# Designing an antibody Fv against an archaeal NrdH-redoxin

The target was an archaeal NrdH-redoxin, a small thioredoxin-like protein, or possibly one domain of it.

Target sequence: MKVRIYTTPRCPKCKILKKFLARKGIQFEELNLEDSDVAAELIMRDVFDLTTPILEIGEKLYLEDDLFNNDELNVEKLERILK

The site combined the helical residues S36, A39, A40, I43 and M44 with the loop residues T8 to R10, L33, E34 and D46 to T51. The binder was an Fv with a heavy chain (HC) and a light chain (LC).

Starting design: VH: EVQLVESGGGLIQPGGSLRLSCVVSGFSFEVLLMSWIRQAPGKGLEWVSVINSKGQSKYADSVKGRFTISRDSSQNTLYLQMNSLRAEDTAVYYCARYLFSPSAWGQGTLVTVSS VL: DIQMTQSPSPLSASVGDRVTITCQASQDIYHFLNWYQQKPGKAPKLLIHDAHKLTAGVPSRFSGSGSGTDFTFTISSLQPEDIATYYCQQILIAPRTFGGGTKVEIK

Structure prediction before any mutation:
């Protein structure tokens, strides 16, 4: 199962998500949205908003609003997604 | 070369309805996000709406509930259904691709809402 | 929504002058900003995308710089055909809001 995280600089929520995945022992590839090719790929996958972090598991994208309740990581949802 | 041609504008009374069309040629319509942008006479540009390939959409608050964006991939056409029109909806309406580059805009179609 | 504040407006300059227009976003938009030129009666034309990248076919006298919240659009030597209104637009999130525009006029 391939795991990718899409990030931007100066992104506290990105740090929180990366720390959570690392603590769970989950390997992931980090892709920076400042790379125009990365951002264009997300838009071509029907993403309206480039709000980071965005988590990719397999072929599915989880947007920032899927991952966080306000400023807090939705741990229960993430644990279900990662099982 | 991508070309976008809007049509359907005209003069309408407040409370009326119009449907704008935007015919797209020179590129695959199915893979692109499409948007409507408007410009009131003598004023700046205002983002109106966007639709993706799955038919999901977003709207500016000023038009939400009154306007509906849609697409017909078989005819390479983008639509904007405008209901409950108001004087402040008077503008030239442009269709555009929702991409970083290259960006393509139509020539616009004028909607005038006047009592 | 992200507010885009554009200045100056209007701007008067002479042919050959260096023209600078600024755009400020109400939050970090990284490099996700476009610049457009609009001549009277015409649709806007994209000049610069991703804050810095010149669109194909656009003269090299046009340039863009900045990231985060503060962006600059520059015409290195104003030509008569550059008389237009210029708009910035953030392209990070919907609604992809525009700046208020800068009308560039010849003195």
């Amino acid at each position: 199962m391939k795991v990718r995280i899409y990030t931007t600089p100066r992104c506290p929520k990105c740090k929180i998500l990366k720390k959570f995945l690392a603590r769970k022992g989950i390997q992931f590839e980090e892709l920076n949205l400042e790379d125009s090719d990365v951002a264009a790929e997300l838009i071509m996958r029907d993403v309206f908003d480039l709000t980071t972090p965005i988590l990719e598991i397999g072929e599915k994208l989880y947007l920032e609003d899927d991952l966080f309740n306000n400023d807090e990581l939705n741990v229960e949802k993430l644990e279900r997604i990662l099982k | 070369e991508v070309q976008l041609v809007e049509s359907g504008g005209g003069l309408i009374q407040p409370g009326g309805s119009l449907r704008l069309s935007c015919v797209v040629s020179g590129f695959s319509f199915e893979v692109l996000l499409m948007s409507w942008i408007r410009q009131a006479p003598g004023k700046g540009l205002e983002w109106v709406s966007v639709i993706n390939s799955k038919g999901q959409s977003k709207y500016a608050d000023s038009v939400k509930g009154r306007f509906t964006i849609s697409r017909d991939s078989s005819q390479n056409t983008l639509y904007l259904q405008m209901n409950s029109l108001r004087a402040e909806d008077t503008a030239v309406y442009y269709c555009a691709r929702y991409l970083f580059s290259p960006s393509a805009w139509g020539q616009g179609t004028l909607v005038t809402v006047s009592s | 929504d992200i507010q885009m504040t554009q200045s100056p407006s209007p701007l008067s300059a002479s042919v050959g002058d260096r023209v600078t227009i600024t755009c400020q976003a109400s939050q970090d938009i990284y490099h996700f900003l476009n610049w457009y030129q609009q001549k009277p009666g015409k649709a806007p034309k994209l000049l610069i995308h991703d804050a810095h990248k010149l669109t194909a076919g656009v003269p090299s006298r046009f340039s863009g710089s900045g990231s985060g919240t503060d962006f600059t659009f520059t015409i290195s030597s104003l030509q008569p055909e550059d008389i237009a209104t210029y708009y910035c637009q953030q392209i990070l999130i919907a609604p992809r809001t525009f700046g208020g525009g800068t009308k560039v006029e010849i003195k």

Numbering runs sequentially along each chain. Binder residues carry HC or LC, and unprefixed residues belong to the target. All structures and effects on binding are a model's predictions, not measurements. Each candidate was made from the running best, initially the starting design, and compared with it.

## HC V31P + HC K54L + HC Y98P

By the score, this candidate was far inferior to the start. HC Y98 had hydrogen-bonded to the F48 backbone, whereas proline made no lasting contact, and HC F100 lost its packing on A39. The other two positions only grazed the target before and after, making HC Y98P the likeliest cause.

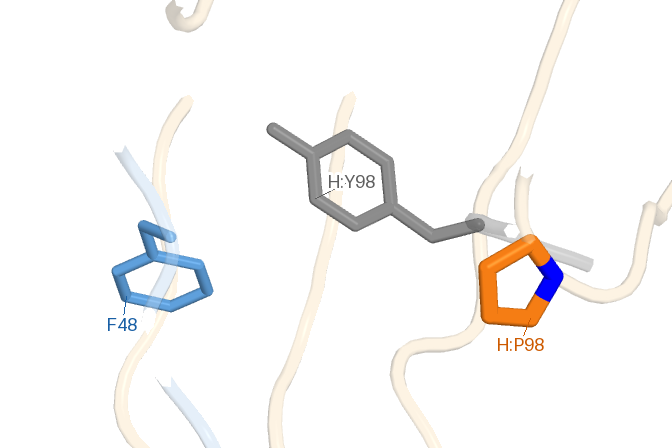
HC Y98P beside F48, with the old side chain gray, the new one orange and target residues blue. Dashes in these pictures mark polar contacts in a single prediction; the description keeps to bonds found in a majority of the models.

## HC N52Y + HC Y98F + LC F32L

These replacements proved far inferior, and the model could not place the binder reliably. HC N52 had hydrogen-bonded to the D46 backbone and lain against D46 and F48, where tyrosine might have been too bulky. HC Y98F removed a hydroxyl, and LC F32L shrank a side chain covering L33, A39 and L50. Any of them could have contributed.

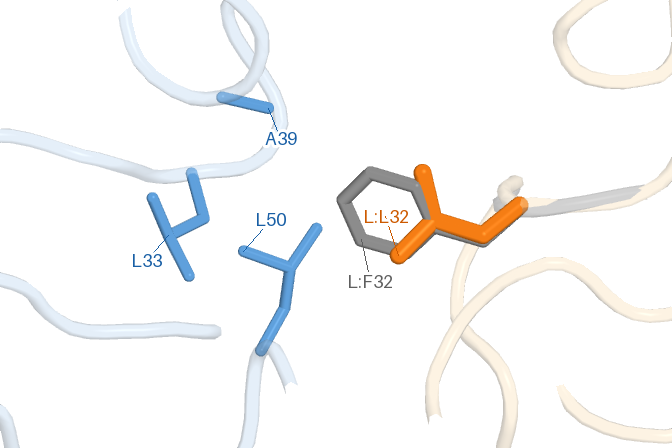
LC F32L with L33, A39 and L50, overlaid on the earlier design's pose.

## HC L99D + LC L92R

The score rated this pair far inferior. LC R92 kept the leucine's packing and backbone-to-backbone hydrogen bond with L50, and added another bond to that backbone. HC L99 had brushed I43, while aspartate made no stable contact. These contacts did not explain the drop, although a charge near a hydrophobic surface may have been costly.

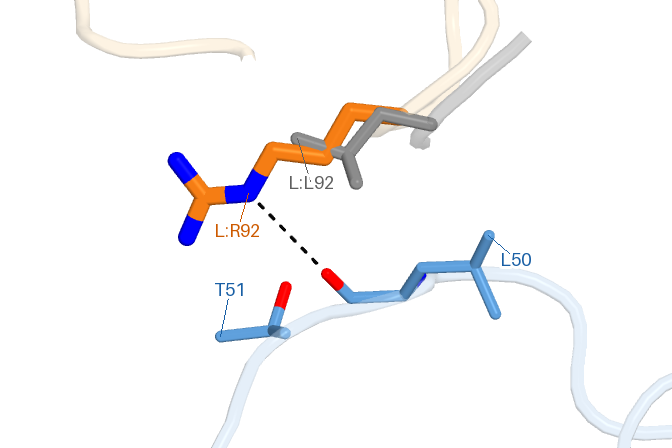
LC L92R beside L50 and T51.

## HC L33M + HC F100Y + LC L92R

This candidate was superior by the score and became the running best, carrying all three replacements forward. Flexible HC M33 retained the leucine's contacts with I43 and F48 and also reached D46. HC Y100 stayed on A39, A40 and L50, exchanging I43 for S36. LC R92 again added a hydrogen bond to the L50 backbone. Elsewhere, HC L32 settled against M44 and LC Y30 bonded to the P9 backbone.

No single replacement could take the credit, but the arginine's presence here cast suspicion on HC L99D in the previous candidate.

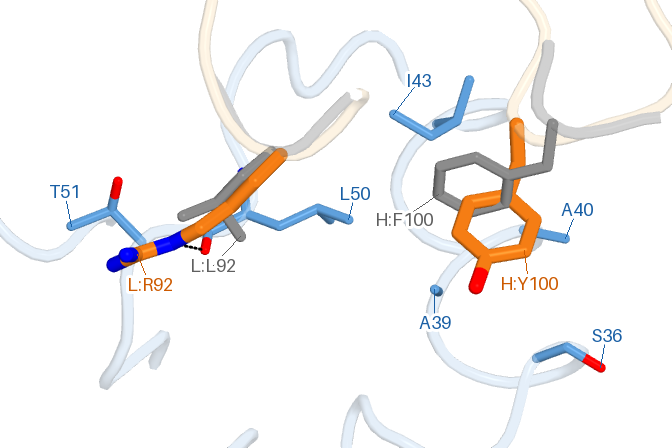
HC F100Y + LC L92R with S36, A39, A40, I43, L50 and T51.

## LC H31N + LC R92E

A far inferior score followed, with no trustworthy binding pose. LC H31 had rested on E34 and hydrogen-bonded to its backbone, which the shorter asparagine might not have managed. Glutamate at LC 92 could not donate a side-chain hydrogen bond to the L50 backbone, and may have been repelled by nearby D49.

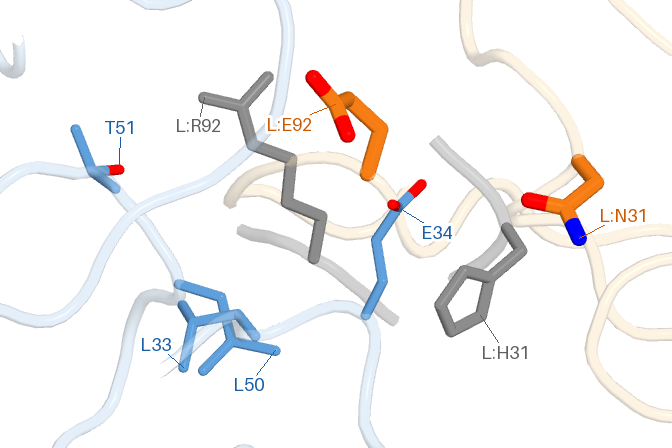
LC R92E + LC H31N with L33, E34, L50 and T51, overlaid on the earlier design's pose.

## HC L32F + HC Y100V + LC Y30Q

The result was far inferior to the running best. HC F32 met M44 as leucine had, but HC V100 reached only A39 and I43. LC Y30 had covered T8, P9 and R10 with two hydrogen bonds, whereas glutamine merely lay against T8. LC H31 also lost its bond to E34. Thinner coverage at two patches plausibly explained the decline.

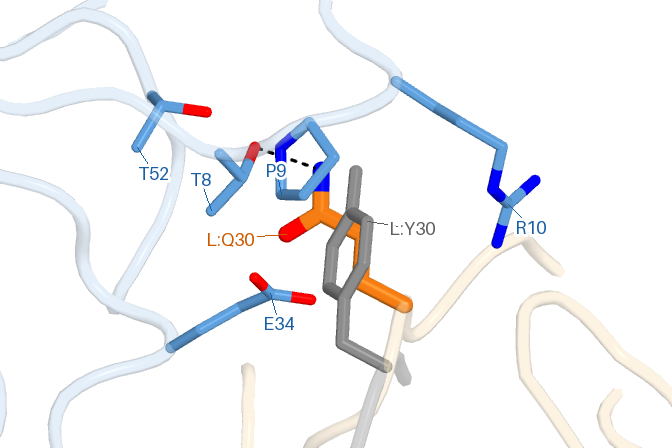
LC Y30Q with T8, P9, R10, E34 and T52.

## HC K58Y + HC Y100I + LC F32Y

This combination scored as far inferior and left the pose uncertain. HC K58 had packed on F48 and formed a salt bridge with D49, which neutral tyrosine could not reproduce. The other replacements put a beta-branched side chain at the helix-facing position and a hydroxyl near L33 and L50. Their effects could not be separated.

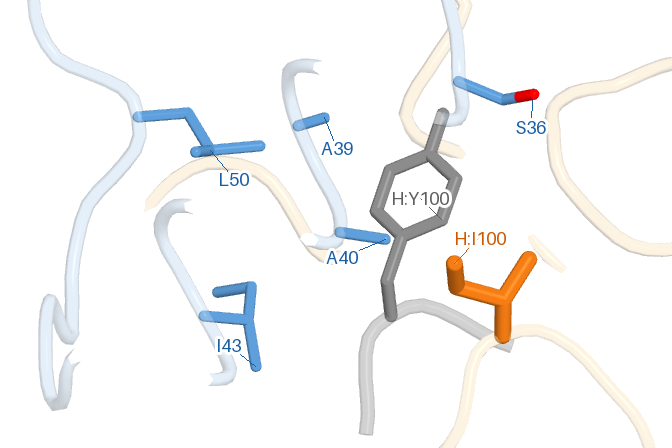
HC Y100I with S36, A39, A40, I43 and L50, overlaid on the earlier design's pose.

## HC L99F + HC Y100G + LC F32Y

Despite its changes being spread over both chains, this candidate too was far inferior by the score. HC F99 gained packing on I43 and M44, and LC Y32 hydrogen-bonded to the L33 backbone. However, HC G100 gave up all the tyrosine's contacts, HC Y98 stopped packing on F48, and LC Y30 left P9. The gains apparently could not offset these losses.

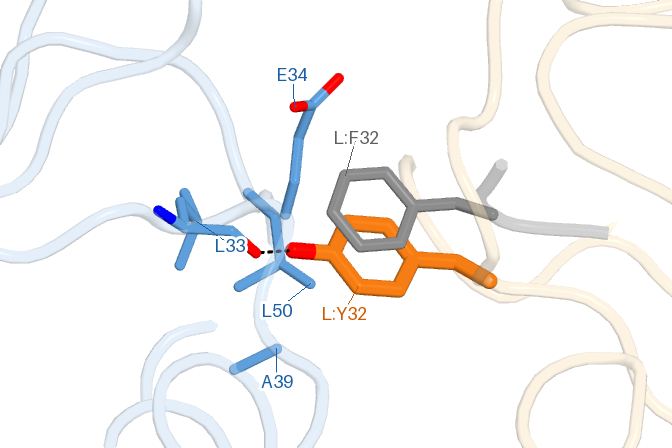
LC F32Y with L33, E34, A39 and L50.

## HC M33S + HC Y100F + LC Y30L

The score placed this trio as far inferior. Small HC S33 only skimmed D46 and F48, HC F100 touched just I43, and LC L30 moved from the T8 loop to L33. HC Y98 lost its hold on F48, and LC D28 its salt bridge with R10. Since phenylalanine at HC 100 had packed broadly in the start, its retreat probably reflected the accompanying changes.

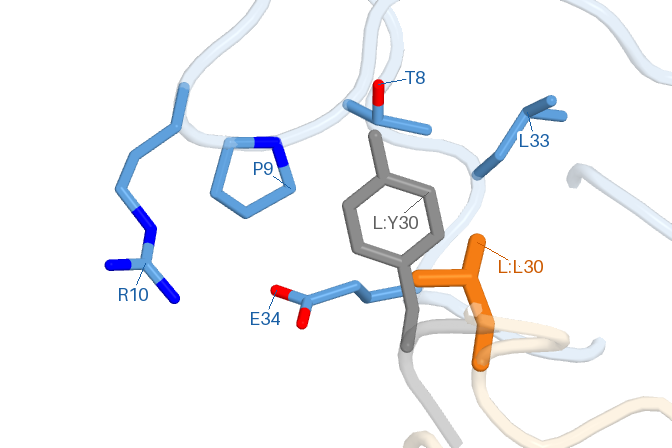
LC Y30L with T8, P9, R10, L33 and E34.

## HC S53T + HC Y100L

This pair came out superior, and both replacements entered the new running best. HC T53 preserved the serine's two hydrogen bonds to D46 and added packing, presumably through its extra methyl group. HC L100 gave up S36 and L50 and sat on A39, A40 and I43. A medium aliphatic side chain may have suited that nonpolar helix face, though neither replacement was tested alone.

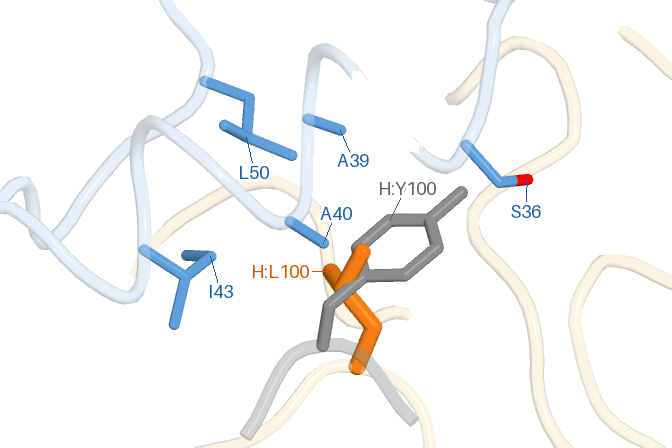
HC Y100L with S36, A39, A40, I43 and L50.

## LC Y30T + LC F32V

The candidate was far inferior, and no dependable pose emerged. LC Y30 had spanned T8, P9, R10 and E34, while LC F32 had covered L33, A39 and L50. Exchanging both rings for short side chains probably removed too much of the light chain's contact surface.

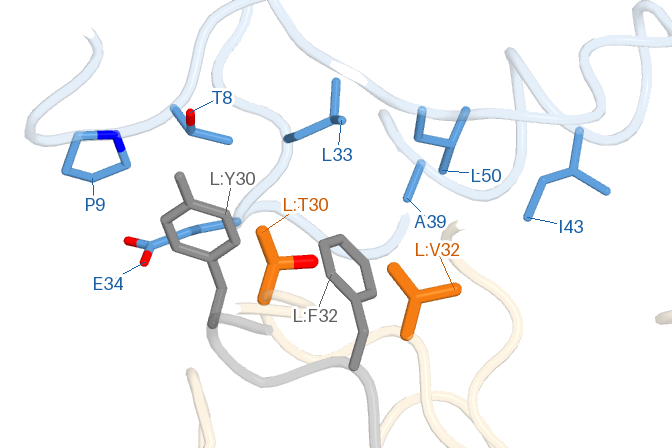
LC Y30T + LC F32V with T8, P9, L33, E34, A39, I43 and L50, overlaid on the earlier design's pose.

## HC T53S + LC D28Y + LC Y30L

By the score this candidate was roughly equivalent, and the running best stayed. HC S53 kept both bonds to D46 without the packing, and HC N52 regained its bond to the D46 backbone. LC Y28 packed on R10 in place of the salt bridge. LC L30 lost the tyrosine's hydrogen bonds but still met T8 and E34. Neither the salt bridge nor LC Y30 therefore seemed indispensable, perhaps because the new ring compensated.

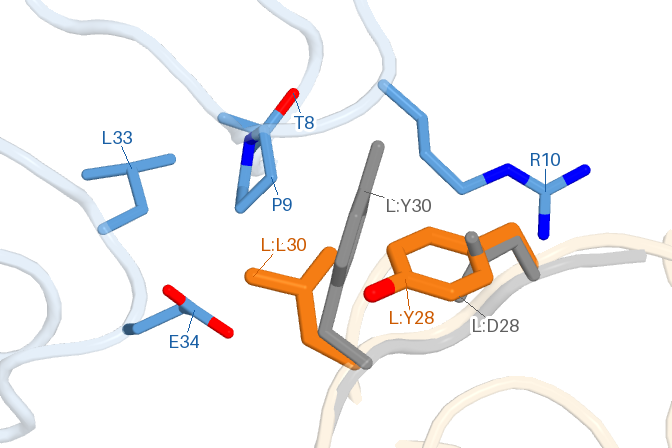
LC Y30L + LC D28Y with T8, P9, R10, L33 and E34.

## HC N52L + HC L99W + LC Y30H

These changes gave a far inferior score and an unreliable pose. Leucine removed the small polar amide beside D46 and F48, tryptophan added bulk where HC L99 had only brushed I43, and histidine shortened the ring lying along the T8 loop. The cause remained unresolved.

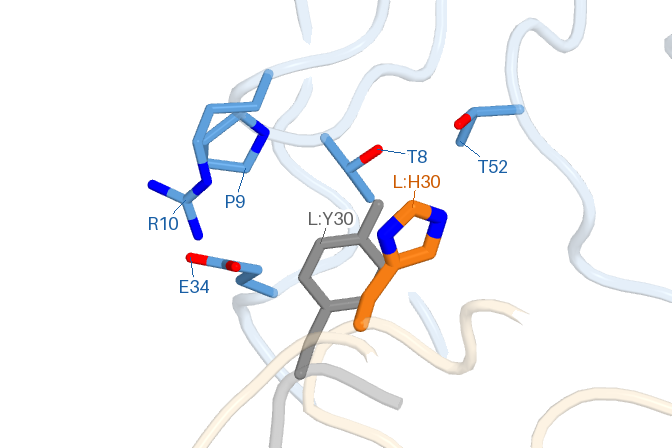
LC Y30H with T8, P9, R10, E34 and T52.

## LC H31R + LC F32K

Far inferior by the score, this candidate also shifted on the target. LC K32 abandoned L33, A39 and L50 for salt bridges with D49 and D65, and LC R31 left E34 to graze E64 and D65. LC D28 and LC Y30 lost contacts with the T8 loop. The positive charges seemingly drew the binder toward acidic residues at the expense of hydrophobic packing.

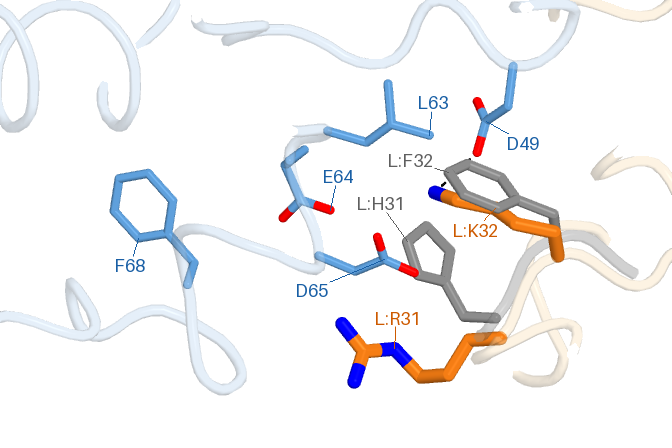
LC F32K + LC H31R with D49, L63, E64, D65 and F68, the old binder overlaid on the new pose.

## HC V50I + LC K53Q

Although chemically modest, this pair was far inferior. LC Q53 lost only a faint contact with S36, and HC I50 still packed on F48. Yet HC Y98 lost both its packing and its hydrogen bond there, LC R96 bonded to the F48 backbone instead, and HC L100 left A39. One extra carbon may have crowded the pocket around F48.

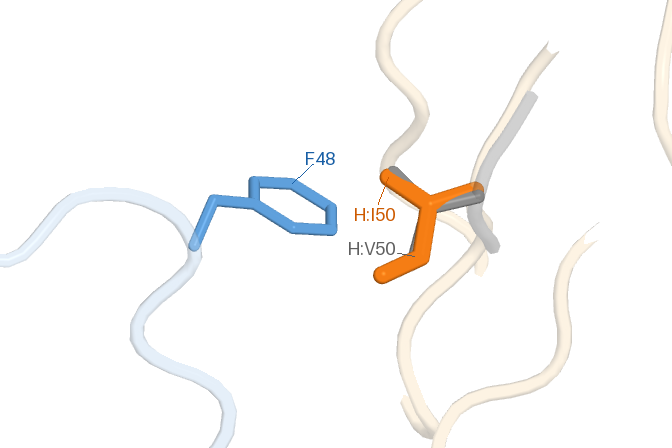
HC V50I beside F48.

## HC N52Y + HC L100W

The score judged this candidate far inferior, and its pose was uncertain. Large rings replaced HC N52, against D46 and F48, and HC L100, against A39, A40 and I43. Crowding at either position was plausible.

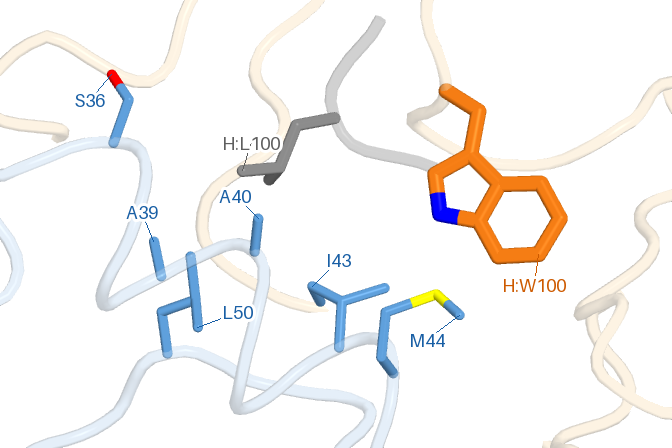
HC L100W with S36, A39, A40, I43, M44 and L50, overlaid on the earlier design's pose.

## The final design

The overall best carried HC L33M + HC S53T + HC F100L + LC L92R. It was far superior to the start by the score, with a confidently predicted interface.

Final design: VH: EVQLVESGGGLIQPGGSLRLSCVVSGFSFEVLMMSWIRQAPGKGLEWVSVINTKGQSKYADSVKGRFTISRDSSQNTLYLQMNSLRAEDTAVYYCARYLLSPSAWGQGTLVTVSS VL: DIQMTQSPSPLSASVGDRVTITCQASQDIYHFLNWYQQKPGKAPKLLIHDAHKLTAGVPSRFSGSGSGTDFTFTISSLQPEDIATYYCQQIRIAPRTFGGGTKVEIK

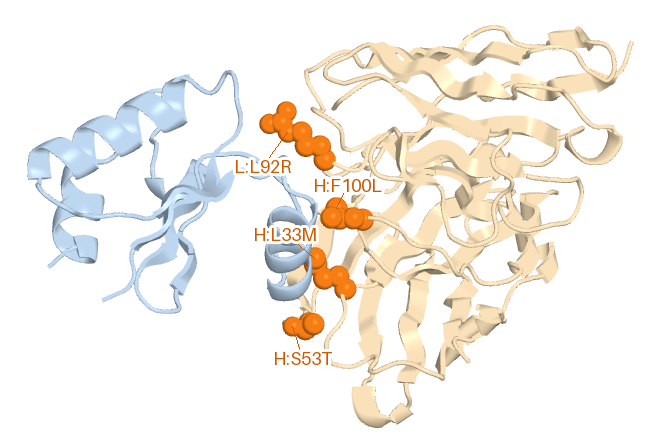
The final complex, with the target pale blue, the binder pale orange and side chains differing from the start as orange spheres.

## What this target wants from a binder

The predictions favored a close grip on the loop from D46 to L50. F48 was enclosed by HC M33, V50, N52, Q56, K58 and Y98, the last also bonding to its backbone. D46 suited a small hydroxyl side chain at HC 53, and D49 a positive charge at HC 58. LC R92 and LC A94 supplied hydrogen bonds to the backbones of L50 and D49, respectively.

The helix face favored hydrophobic cover, with leucine at HC 100 in the best design, while phenylalanine at LC 32 bridged L33, A39 and L50. LC H31 held E34. The T8 loop was more permissive, accepting tyrosine at LC 30, or leucine there with tyrosine at LC 28.

The predictions argued against added bulk at HC 50 and HC 52, losing HC Y98, very small or very large residues at HC 100, acids at HC 99 or LC 92, and shrinking or charging LC F32. Because every replacement was tested in combination, these remain inferences.